# Side-chain swaps in a minibinder against an Acidobacteriota amidase

A loop lysine stood out on the target, an N-acetylmuramoyl-L-alanine amidase from Acidobacteriota: it met a glutamate and two backbone positions of a 76-residue minibinder. All structures were computed, so every binding effect below is a prediction rather than a measurement.

Target: MQQKWIGCASSNFRKGRHGYEPRVIVIHIVVGSLESAGMTFNDPCSAVSAHYGVGKTGEIHQFVEESDTTLHAGTVVRPTWRLLGPRVNPNYYTIGIEHEGLPQARWPEAQYRASSTLVQEIANRWHIPLDRDHVIMHREIRASKTCPGSVDMDRLIAAANSATVIAVVGAPPV

Starting binder: DEPAWLIDYREASRLFRRAPPRARRIGDDALREFLRGDPNNANFELMLHSLAQRPEVQEAMRNPDFRREFSQLLFQ

Each variant was built on, and compared with, the best binder so far, called the working design. Swaps always refer to binder residues.

## F75R

F75, in binder helix 5, rested against target V30, T40, F41 and V48. Checked in silico, F75R looked like a severe downgrade. No reliable bound arrangement emerged, probably because this largely nonpolar pocket could not accommodate a charge.

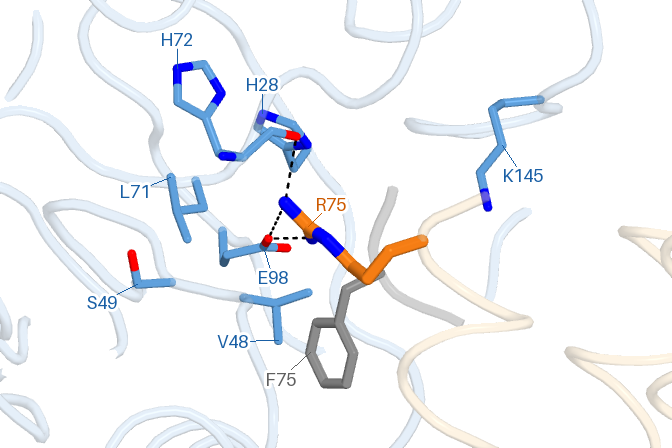
F75R near target V48, E98 and K145, with the old side chain gray, the new one orange and target residues blue. Dashes in these pictures mark polar contacts in a single prediction; the discussion ignores those that don't recur across predictions.

## F75L

F75L put a smaller, aliphatic side chain in place of the ring in that pocket. In this binder, it reduced predicted binding. Leucine reached only target V48, suggesting that hydrophobicity without enough bulk was insufficient.

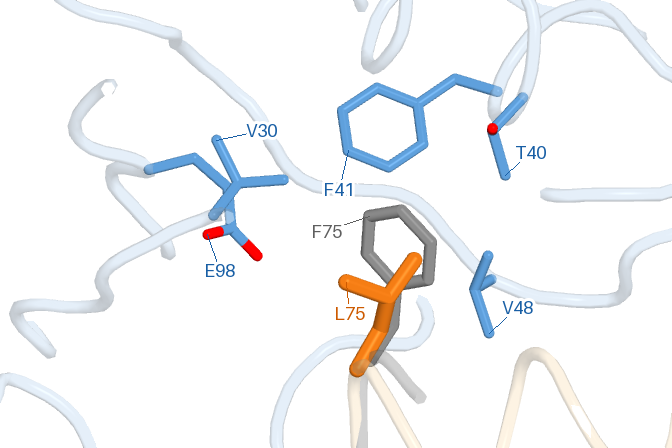
F75L with target V30, T40, F41 and V48.

## F75Y

F75Y added a hydroxyl to the same pocket-filling ring. The variant was expected to bind about as avidly as the working design. Tyrosine kept all the pocket contacts, so the ring appeared to be what mattered. F75 was retained.

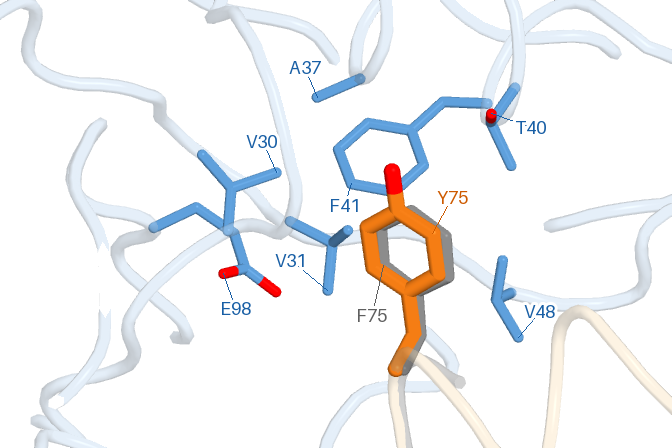
F75Y with target V30, T40, F41 and V48.

## A4N

A4, in the binder's N-terminal loop, lay against target A143 and S144. Predicted affinity increased following A4N, and the variant became the working design. Asparagine still touched A143 and added a hydrogen bond to target R78, a plausible source of the gain.

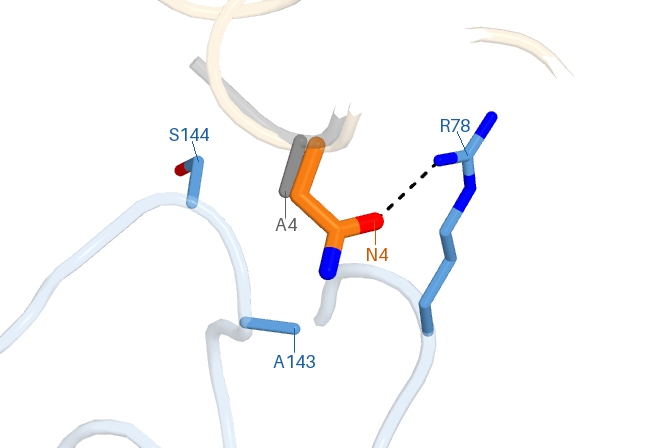
A4N with target R78, A143 and S144.

## I7L+A42L+R68Y+F75W

Binder I7 (helix 1) contacted target V77, and binder A42 (helix 3) grazed target Q104 and T146. In helix 5, R68 lay against target A47 and F75 filled its pocket. In silico, I7L+A42L+R68Y+F75W looked like a major downgrade. The complex could not be modelled convincingly. Tryptophan may have overfilled the pocket, but no single swap could be blamed.

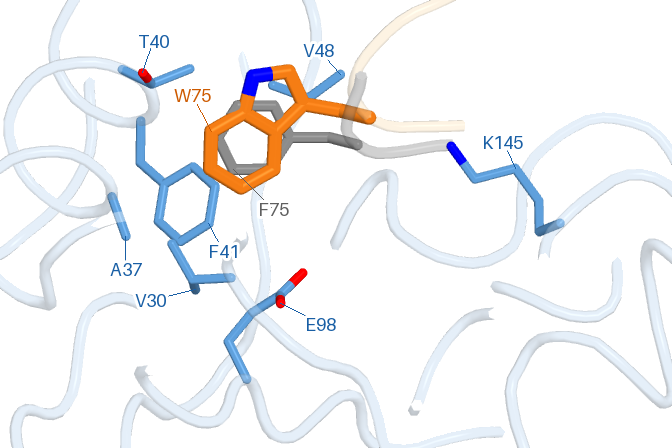
F75W, one of the swaps, with target V30, T40, F41 and V48.

## I7M

I7M replaced the branched side chain touching target V77 with a flexible, unbranched one. It sharply reduced predicted binding. Methionine still met V77, and binder F75 gained contact with target A37, so the contacts did not explain the loss.

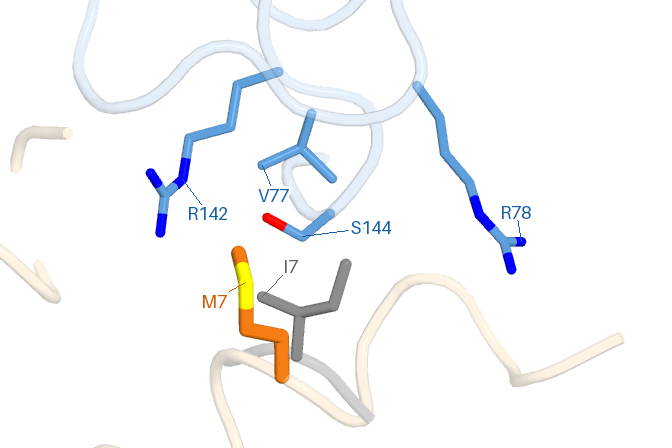
I7M with target V77, R78, R142 and S144.

## R68W

R68W exchanged the arginine resting on target A47 for a large aromatic. The variant was expected to bind far less avidly than the working design. No credible docking was found, possibly reflecting the added bulk or the lost charge.

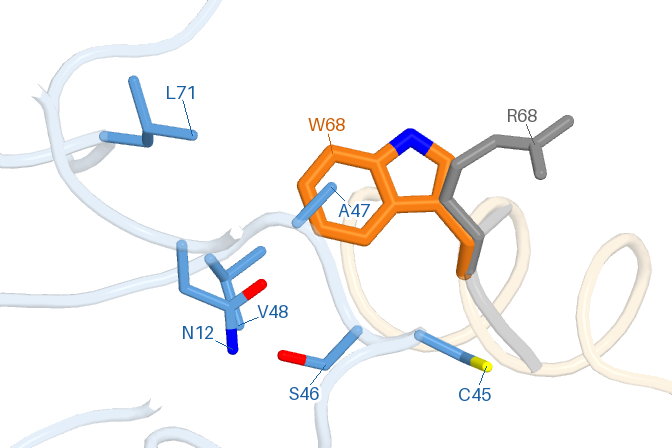
R68W, laid onto the earlier design's pose, with target C45, S46, A47 and V48.

## R68I

R68I placed a compact hydrophobic residue where arginine had met target A47. Predicted affinity fell steeply. Isoleucine touched target C45 and A47, and binder Q72 gained a hydrogen bond to the A47 backbone. These additions left the decline unexplained.

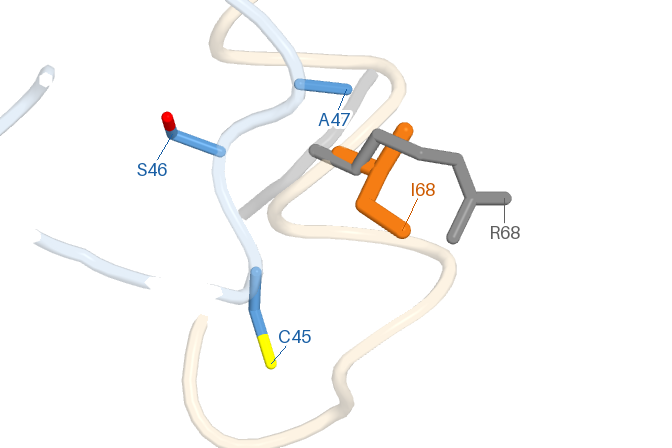
R68I with target C45, S46 and A47.

## R68N

R68N made the side chain facing target A47 short, polar and neutral. Checked in silico, it looked like a large downgrade, and its placement on the target was uncertain. Aromatic, aliphatic and polar replacements had all fared badly, suggesting that arginine's charge or flexible reach mattered, although it showed no salt bridge.

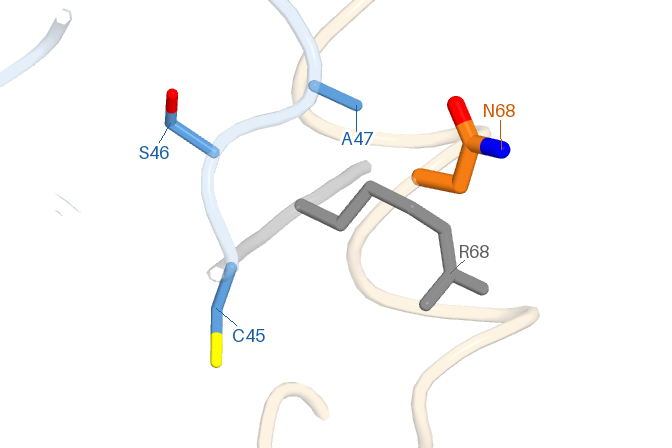
R68N with target C45, S46 and A47.

## L74Q

L74, in binder helix 5, hydrogen-bonded to target K145 through its backbone. In this binder, L74Q boosted predicted binding and was carried forward.

Glutamine preserved that bond. Binder N41 gained packing and a hydrogen bond with K145, reaching its backbone, and binder L46 met target P103, while binder E45 lost a hydrogen bond to target T146. The benefit may therefore have been indirect, through a small shift of helix 3.

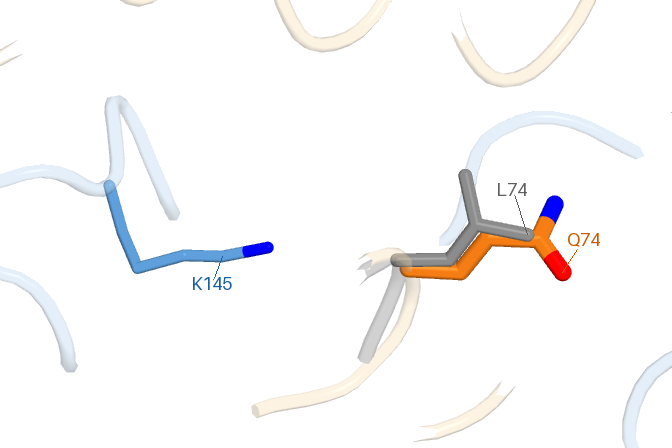
L74Q with target K145.

## N41P

N41, in binder helix 3, hydrogen-bonded to the backbone of target A143 and K145 and lay along target S144 to T146. The N41P variant was expected to bind about as avidly as the working design, and was not adopted. Proline kept the packing without the hydrogen bonds, while binder I7 settled against target V77. Fit seemed more important here than hydrogen bonding.

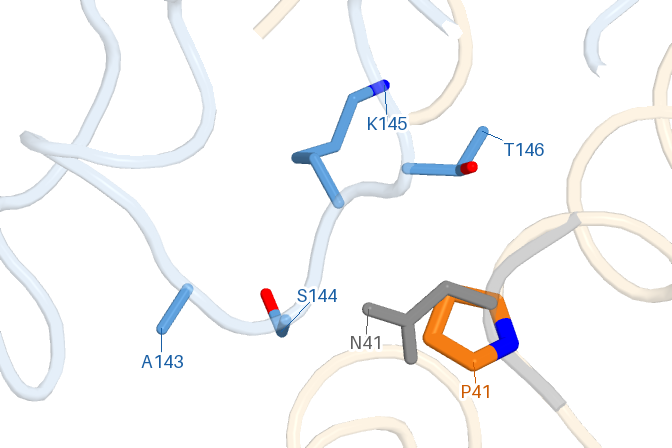
N41P with target A143, S144, K145 and T146.

## N4A+I7D+A52K+R54K

Binder N4 hydrogen-bonded to target R78 and touched A143, while binder I7 only brushed target V77, R78, R142 and S144. Binder A52 (helix 3) and R54 (the following loop) had no stable target partners. Predicted affinity decreased following N4A+I7D+A52K+R54K.

Binder D7 formed a salt bridge with target R78, but binder A4 and E2 made no hydrogen bond to it. Binder K52 grazed target T40, and binder K54 stayed clear. Undoing A4N plausibly contributed, although the swaps were not separated.

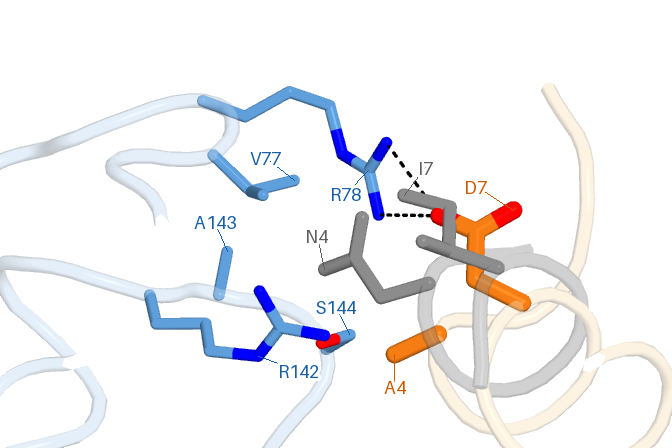
N4A+I7D with target V77, R78, R142, A143 and S144.

## E11K+R67K+R68Y+S71G

Binder E11 (helix 1) and R67 (helix 5) formed salt bridges with target R142 and D43, respectively. Binder R68 touched target A47, and binder S71 touched target S46 and V48. In silico, E11K+R67K+R68Y+S71G looked like a severe downgrade, with no dependable model of the complex. Charge repulsion near target R142, loss of binder R68 and a helix-weakening glycine were all possible causes.

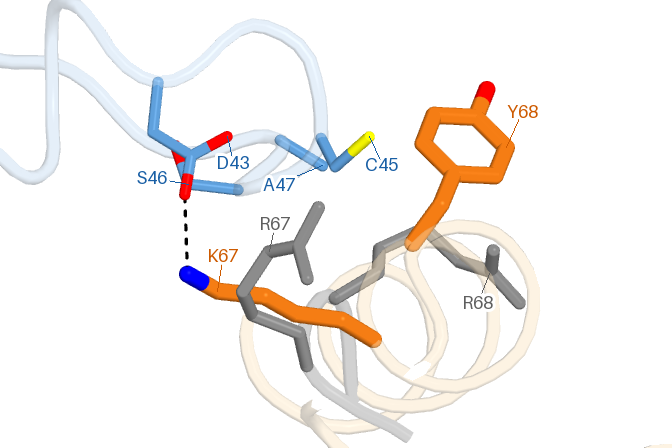
R67K+R68Y with target D43, C45, S46 and A47.

## N4W

N4W put a bulky ring in place of the amide bonded to target R78. It greatly reduced predicted binding. Tryptophan lay against target R78 and A143 without that bond. Binder D1 gained a salt bridge to R78, but binder E2 and N41 lost hydrogen bonds to R78 and A143, respectively. The ring may have crowded its neighbours.

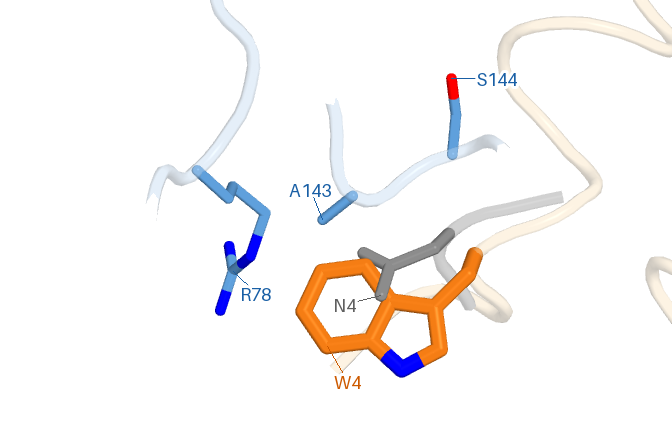
N4W with target R78, A143 and S144.

## I7Y+D8E+G27F+N41P

Binder I7 lightly touched the target around V77, and binder D8 (helix 1) formed a salt bridge with target R142 and a hydrogen bond with S144. Binder G27 (helix 2) had no steady contact, and binder N41 lay along target A143 to T146. The I7Y+D8E+G27F+N41P variant was expected to bind more avidly and became the working design.

Binder Y7 covered target T75 and V77, while binder E8 kept both polar interactions and reached target K145. Binder P41 rested on K145 and T146, and F27 stayed off the interface. Binder N4 now bonded to target R78 through its backbone instead of its side chain. Broader helix 1 packing was a plausible explanation, since N41P alone had been neutral, but no swap could be credited individually.

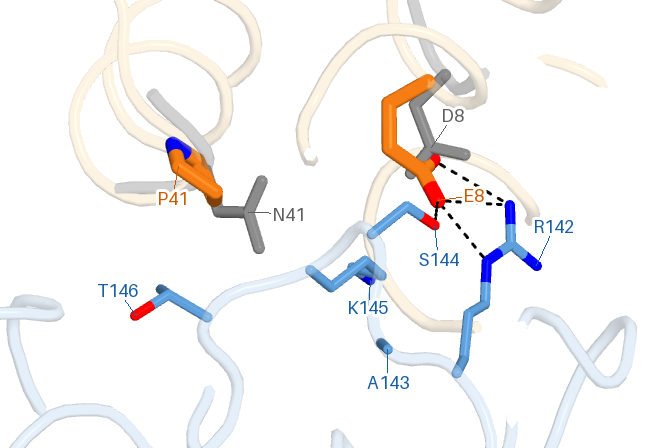
N41P+D8E with target R142, S144, K145 and T146.

## Overall best design

The best design carried A4N+I7Y+D8E+G27F+N41P+L74Q. It was predicted to bind far better than the starting binder, with a confidently modelled interface.

Final binder: DEPNWLYEYREASRLFRRAPPRARRIFDDALREFLRGDPNPANFELMLHSLAQRPEVQEAMRNPDFRREFSQLQFQ

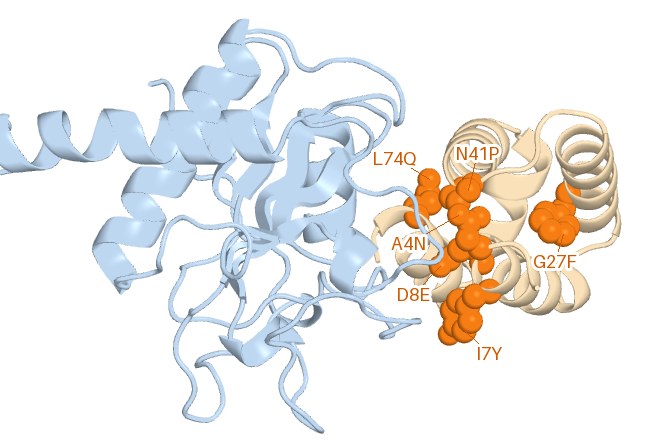
The final complex, with the target pale blue, the binder pale orange and side chains that differ from the start as orange spheres.

## What the target wants from a binder

The predictions favored phenylalanine or tyrosine at binder position 75, in the pocket formed by target V30, T40, F41 and V48. On the same helix, they favored arginine at 68 and glutamine over leucine at 74, whose backbone held target K145. Near target R78, asparagine was preferred at binder position 4.

The best model also paired an acid at binder position 8 with target R142, and binder R67 with target D43, and laid binder Y7 over target T75 and V77. None of these was tested alone. Binder position 41 accepted asparagine or proline.

The models argued against arginine or leucine at binder position 75, tryptophan at 4, methionine at 7 and every tested replacement of R68, even one that added contacts.